User: The target is ketosteroid isomerase from Erythrobacteraceae.

Target sequence: MPETVRRAIKDLMAEYSHNLDAMEDAEKVVAIFTPDAVVDFSAVGFPAMNGEEEIRGFFAGLFPAMAGQFHDMANFRPASWDGEVAIGETYVIGMGQPKEGDLIHVQVKYRWECIETADGWRCRRFTLKPMMPA

Starting minibinder: QSSLSFLKKTIAEGMLDYFEKEIEDALNDDDDDDDDDDDDVDELRSLYSDADDIQKPLDSVDPSDSEELRELMVEIRRISRKFVEVKRRRRRR

The predicted pose of the binder on its target:
């Protein structure tokens, strides 16, 4: 993977975490993804989201439900490069305080499939892998 | 995990509200005749009715009833996918 591509997708993952934890505007999270992206959180019990409208709906539902969120990204590595599609992986420790209920902790690995668009690099497929046993 | 179950329900409520509003806006548009496909309008009305029918069951579901909550989430996703298909068909060619 070229160093410029590696840096671009790592920066895109960081921008996602900043926009997610700011909880100000679901559009800032949607902008991370391609219009037809798949965001598949099924490994942590949420349905897969297909395309920008479903992604928008999810985050528009999430932000009012949360008092705060914190996501820490570490151990980024390139997983695949074919000259067009960049796949990166990162460890994430996530915390979320719902307005109702106990603090939620997650320990996951992100896998992102990214492509370059006219507007820069975007994620087209986002999957999670739980890293701690139930 | 009870906190995750409450969060799933709250997210489902927000998603349903979002798509119900989007369908309503699509039905209330004063579009040109080129966008007035009777089958598309009928599908939008059916999707709006389906979304409205889910509101009460979703509002009253016990978050710990993971099977019922899952089934309601499946219906919300079915509605959202159908709505996206109608929006795609109504775009100019």
């Amino acid at each position: 993977m070229p160093e410029t591509v590696r840096r671009a997708i790592k920066d895109l993952m960081a921008e996602y975490s900043h926009n997610l934890d700011a909880m100000e505007d679901a559009e800032k999270v949607v902008a991370i993804f391609t219009p037809d992206a798949v965001v598949d959180f099924s490994a942590v019990g949420f349905p897969a989201m297909n395309g920008e409208e479903e992604i928008r709906g999810f985050f528009a539902g999430l932000f009012p439900a949360m008092a705060g969120q914190f996501h820490d990204m570490a151990n980024f590595r390139p997983a695949s490069w074919d000259g067009e599609v960049a796949i990166g992986e990162t460890y994430v420790i996530g915390m979320g305080q719902p307005k109702e209920g106990d603090l939620i902790h997650v320990q996951v690995k992100y896998r992102w499939e990214c492509i370059e668009t006219a507007d820069g690099w975007r994620c087209r497929r986002f999957t999670l892998k739980p890293m701690m046993p139930a | 995990q009870s906190s995750l179950s409450f969060l799933k329900k709250t997210i489902a409520e927000g998603m349903l509200d979002y798509f119900e509003k989007e369908i309503e806006d699509a039905l209330n548009d004063d579009d040109d005749d080129d966008d007035d496909d009777d089958d598309d309008v009928d599908e939008l009305r059916s999707l709006y009715s389906d979304a409205d029918d889910i509101q009460k069951p979703l509002d009253s579901v016990d978050p710990s009833d993971s099977e019922e909550l899952r089934e309601l989430m499946v219906e919300i996703r079915r509605i959202s996918r159908k709505f996206v298909e109608v929006k795609r068909r109504r775009r100019r060619r």

Model: All structures and binding effects discussed here are computational predictions, not measurements.

User: What happens if the binder takes K8S, I11W and R81N?

Model: The mutant is predicted to bind more weakly. In the starting design, K8 and I11 of the binder's first helix rest against the target's F46, with I11 also reaching F58 and L62. R81, in the third helix, forms a salt bridge with target E54. Tryptophan may crowd that hydrophobic patch, but the mutant cannot be placed reliably. The starting design remains our template.

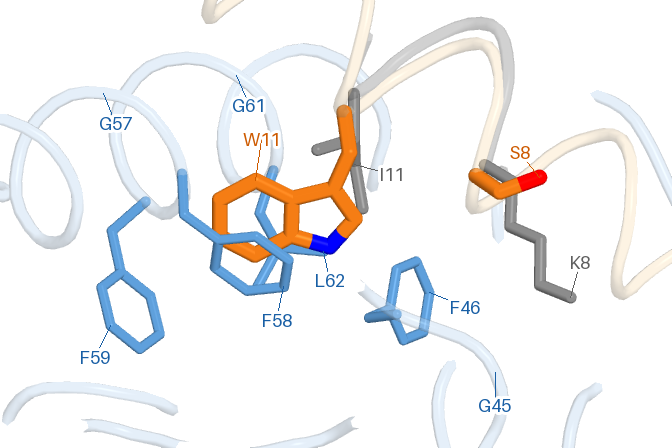
I11W and K8S, overlaid on the starting pose near target G45, F46, F58 and L62, with old side chains gray, new ones orange and target residues blue. Each close-up shows one of several predicted models, with close polar atoms joined by dashes; the description keeps to bonds found in a majority of the models.

User: How about L7V with R81Y?

Model: This pair also comes out behind in the prediction. L7 lies against the target's F46 and I104, which the shorter valine may struggle to reach, and tyrosine cannot keep R81's salt bridge. Both explanations are tentative because the binding geometry is uncertain.

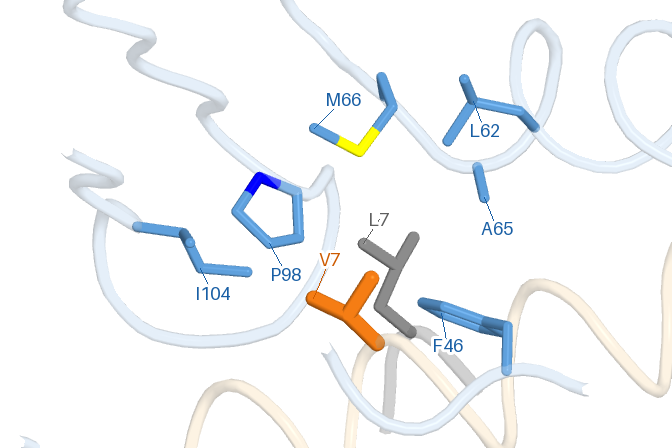
L7V beside target F46, L62 and I104.

User: And L4D, Y18R and S80E?

Model: Together they are predicted to impair binding. Originally, L4 grazes target V44 and I104, Y18 lies along R56 and G57, and S80 just reaches E54. No dependable pose emerges, though the new charges look ill suited: aspartate near hydrophobic residues, arginine near arginine and glutamate near glutamate.

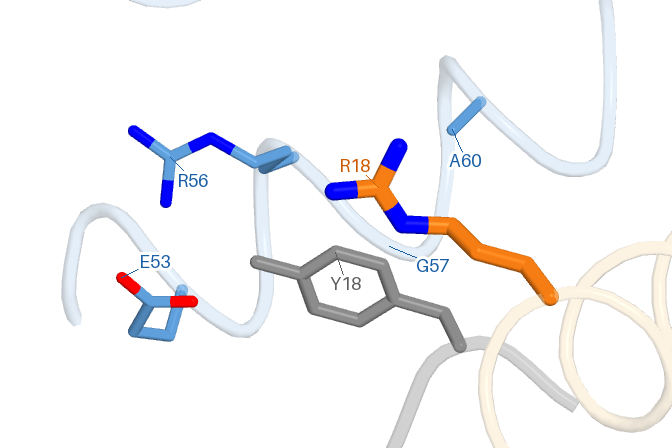
Y18R near target R56, G57 and A60.

User: What do L7F and D53K do?

Model: The mutant outperforms the template in silico. F7 keeps leucine's contacts with target F46 and I104 and adds L62 and M66, although the binder's T10 leaves A65 and S3 leaves I104. Binder position 53, in the second helix, has no lasting target contact before or after. Better filling of a hydrophobic hollow is the likely explanation, though the charge reversal could contribute. Both mutations enter the template.

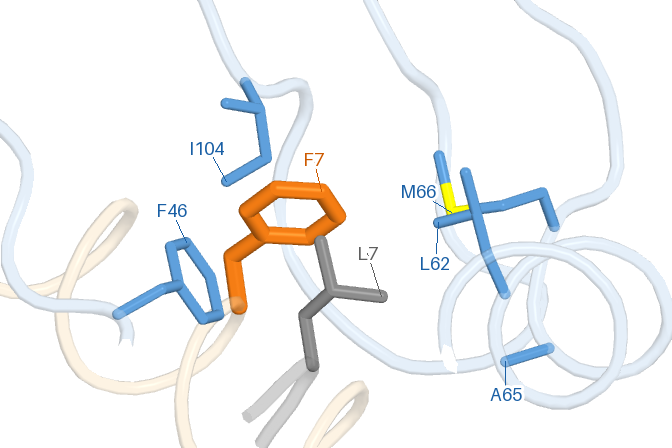
L7F among target F46, L62, M66 and I104.

User: What about Y18F and K87F?

Model: They are predicted to be deleterious. F18 retains tyrosine's contacts with target G57 and A60 and adds R56. F87 brushes target E53, where K87 has no steady contact in this template. Binder R81 fits less closely against E54, but the contacts do not clearly explain the setback. The template is unchanged.

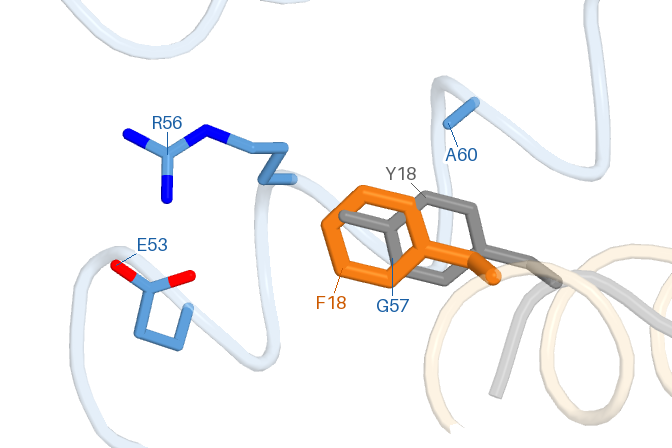
Y18F beside target R56, G57 and A60.

User: Suppose the binder gets K8Q and P57A.

Model: That mutant is predicted to bind more tightly. K8 simply leans on the target's G45 and F46, whereas Q8 keeps the F46 contact and hydrogen-bonds to the G45 backbone, a natural partner for an amide. Binder V74 also replaces R77 against target P47. Binder position 57 stays off the interface, but removing proline might steady the second helix, so the credit cannot be divided. Both are carried forward.

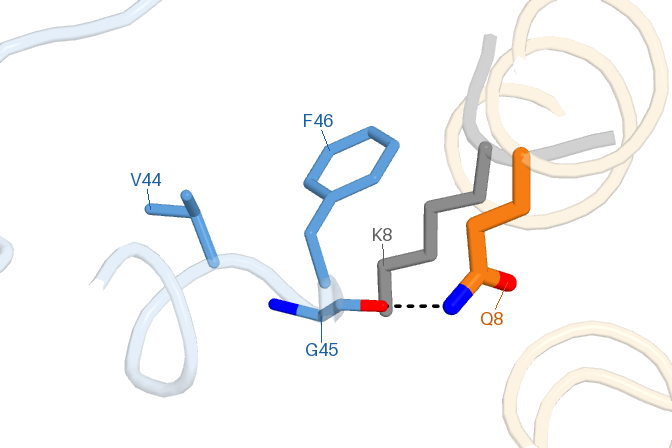
K8Q at the target loop of V44, G45 and F46.

User: How do S80R, R81N and V84L fare?

Model: They come out ahead in the prediction. S80 only skims the target's E53, while R80 forms a salt bridge with it and a hydrogen bond to its backbone. N81 trades the salt bridge to E54 for a hydrogen bond, and L84 rests on E53 as valine does. Binder F19 loses contact with G57. Position 80 may be the better place for a positive charge on this acidic stretch. The template takes all three.

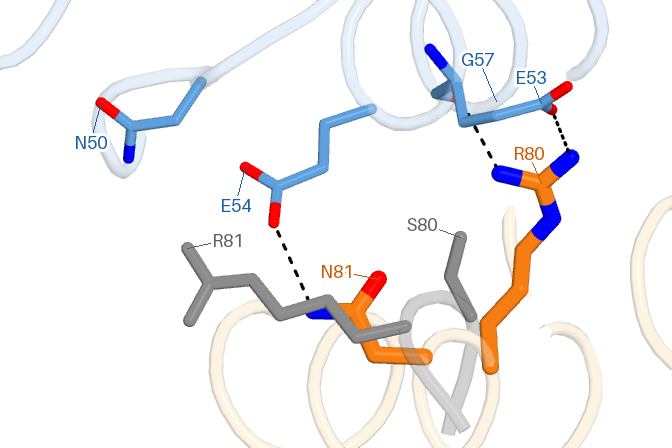
S80R and R81N facing target E53 and E54.

User: What if Y18L is paired with R80M?

Model: The prediction puts this mutant far behind. L18 keeps target A60 but loses G57. M80 settles against G57, giving up both the salt bridge and the backbone hydrogen bond to E53. Hydrophobic contact seems a poor substitute for those bonds, though losing the ring at 18 may matter too.

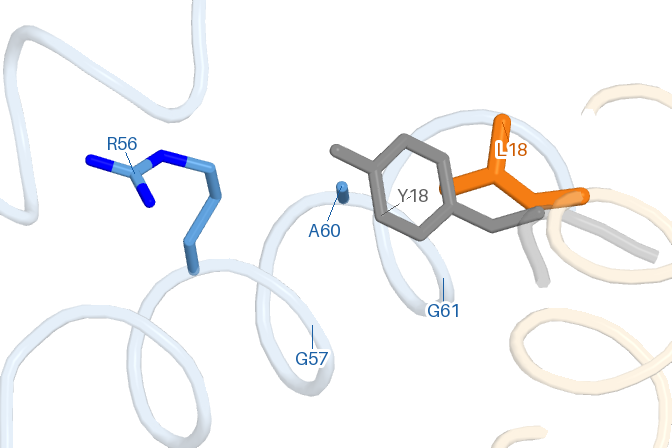
Y18L near target G57 and A60.

User: And V74A with L84A?

Model: Predicted binding is much weaker. V74 sits against the target's P47, which A74 hardly reaches, and A84 loses leucine's hold on E53. Binder E22 also ends up near E53, bringing like charges together. Both positions appear to need more bulk than a methyl group, so the template keeps valine and leucine.

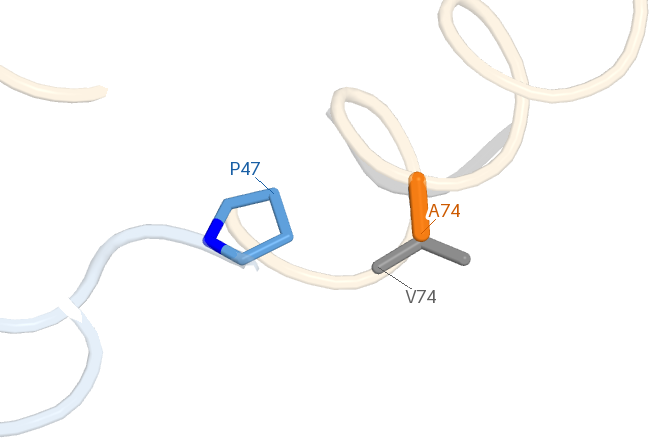
V74A opposite target P47.

User: What is the effect of F7Y and Q8D?

Model: They are predicted to impair binding severely. In the template, F7 nestles among target F46, L62, M66 and I104, and Q8 bonds to the G45 backbone. Tyrosine could push a hydroxyl into oily surroundings, and aspartate lacks glutamine's hydrogen-bond donor. The mutant has no trustworthy pose in which to check either idea.

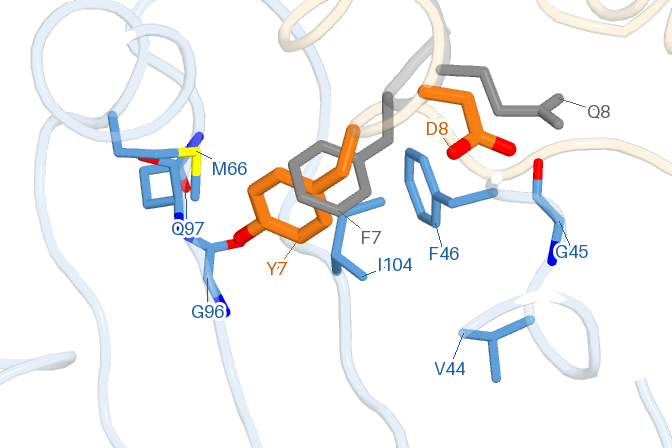
F7Y and Q8D, overlaid on the template's pose near target G45, F46, M66 and I104.

User: How about L4N, F7H and I11A?

Model: This mutant underperforms badly in silico. All three original residues face the target's F46, L4 lightly and F7 and I11 closely, with I11 also covering F58 and L62. The new contacts are uncertain, but smaller or more polar side chains plausibly strip away much of the first helix's hydrophobic grip.

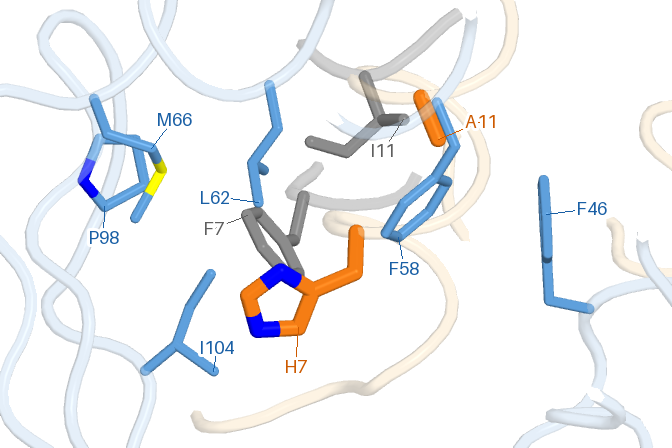
F7H and I11A near target F46, F58, L62 and I104.

User: What about G14L, Y18G and R77S?

Model: The combination is predicted to be strongly deleterious. G14 passes by the target's G61, perhaps leaving little room for leucine. Glycine at 18 removes the ring covering G57 and A60, and serine is probably too short to replace R77, which bonds to the A48 backbone and pairs with E54. With no convincing pose, the cause stays open.

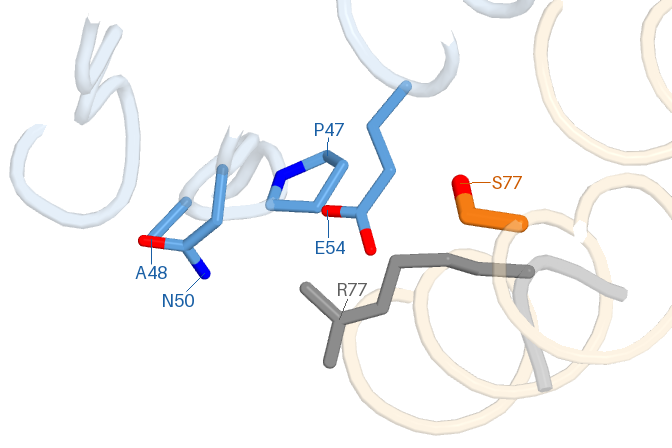
R77S near target P47, A48 and E54.

User: Suppose F7L restores the leucine, alongside R77Y and N81Y.

Model: The mutant is predicted to bind far more weakly. L7 holds target F46 and I104 but lets go of L62 and M66. Y77 touches P47 and E54 and bonds to the E54 backbone, losing the salt bridge and the A48 bond. Y81 makes no stable contact, and binder R80 loses its bond to the E53 backbone. Losses on both helices apparently outweigh the new contacts.

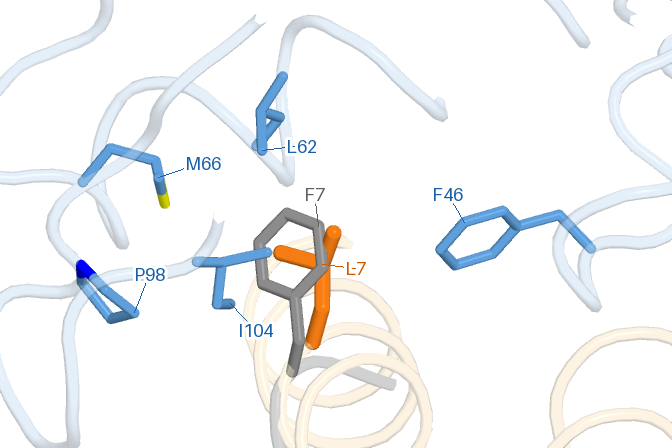
F7L among target F46, L62, M66 and I104.

User: What do R70E and R80T do?

Model: They fall well behind in the prediction. E70 lies against the target's G45, where R70 only grazes G45 and P47. T80, however, has no steady partner, so the bonds to E53 disappear. That loss is the more visible cause and echoes the R80M mutant, though the added negative charge may also hurt.

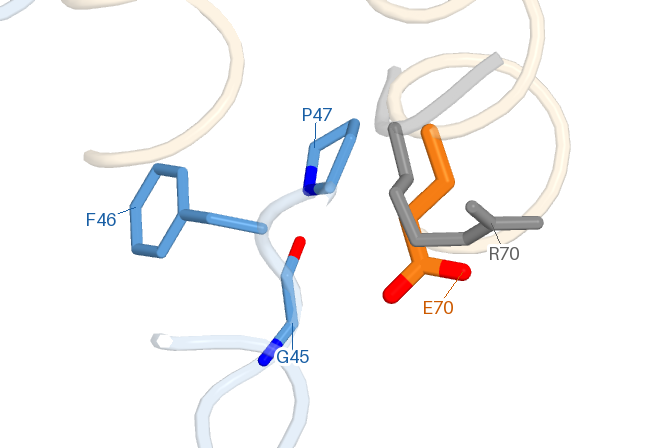
R70E beside target G45, F46 and P47.

User: And R70N with R77Y?

Model: These are predicted to impair binding greatly, too. N70 gains a hydrogen bond to the target's G45 backbone and closer contact with P47. Y77 spreads over P47, M49 and E54 but again forfeits the A48 backbone bond and the E54 salt bridge. Extra contact area does not seem to compensate, and the template stands.

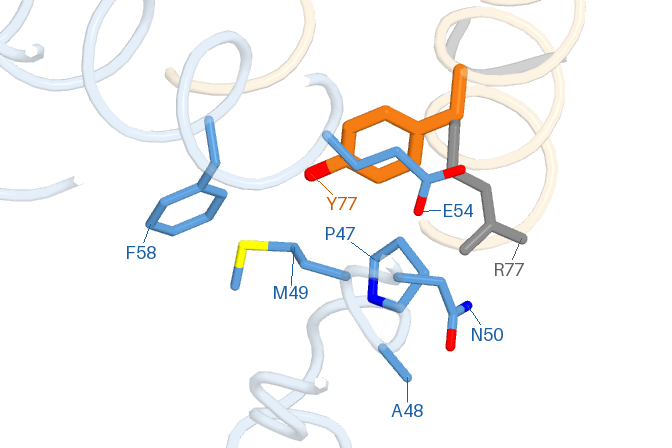
R77Y among target P47, A48, M49 and E54.

User: What happens with L4Y, L47F and R77Q?

Model: The set is predicted to be beneficial. Where L4 only skirts target V44, F46 and I104, Y4 fits against them and hydrogen-bonds to the V44 backbone. Q77 gives up the E54 salt bridge but keeps the A48 bond and touches P47 and E54. Since Y77 loses both, the backbone bond may matter more than the charge. Binder F7 swaps L62 for P98, R70 settles onto G45 and F46, and binder position 47 stays clear of the target. No mutation is isolated, and all three join the template.

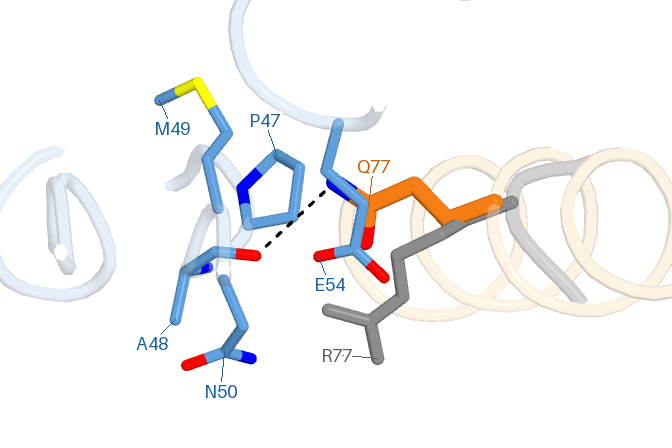
R77Q near target P47, A48 and E54.

User: How about I11F and R80A?

Model: This pair underperforms by a wide margin in silico. F11 keeps isoleucine's contacts with target F46, F58 and L62 and adds G61, but A80 abandons E53. Binder Y4 also loses F46 and its V44 bond, and F6 leaves E100, hinting that the larger ring shifts the first helix. Neither mutation is kept.

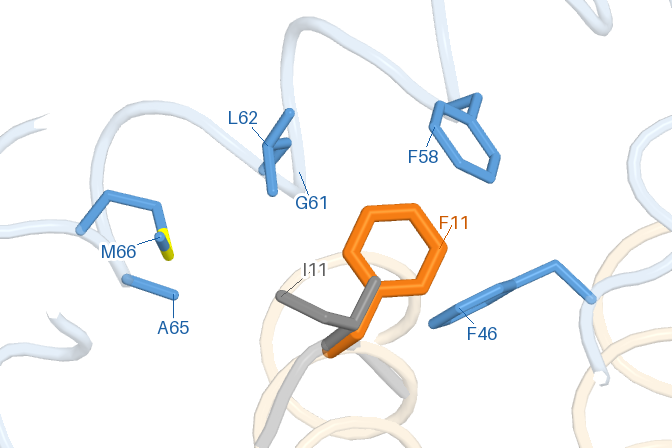
I11F among target F46, F58, G61 and L62.

User: Which design is best overall?

Model: It is the template carrying L4Y, L7F, K8Q, L47F, D53K, P57A, R77Q, S80R, R81N and V84L. It comes out far ahead of the start in the prediction, with a confidently modelled interface.

Final sequence: QSSYSFFQKTIAEGMLDYFEKEIEDALNDDDDDDDDDDDDVDELRSFYSDADKIQKALDSVDPSDSEELRELMVEIQRIRNKFLEVKRRRRRR

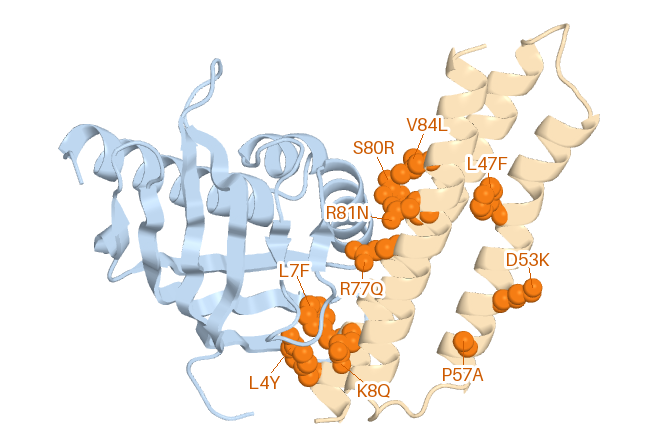
The final complex, with the target pale blue, the binder pale orange and mutated side chains as orange spheres.

User: What does this target want from a binder?

Model: The predictions favor a snug hydrophobic face on the binder's first helix, centred on the target's F46. That means phenylalanine at 7 reaching M66 and I104, isoleucine at 11 against F58 and L62, and M15 on F58. Tyrosines at 4 and 18 flank this core, while Y4 and Q8 hydrogen-bond to the backbone of the target's V44 and G45.

On the third helix, they favor hydrophobic M73 and V74 against target P47, and glutamine or arginine at 77 to bond with the A48 backbone. The target's acidic E53 and E54 are best met by arginine at 80, asparagine at 81 and leucine at 84.

They disfavor smaller or more polar residues at 7, alanine or aromatics at 11, replacing Y18 or R80, tyrosine at 77 or 81, and trimming 74 and 84 to alanine. Every mutant combines changes, so these preferences are inferences, best supported where they recur, as at 7, 18 and 80.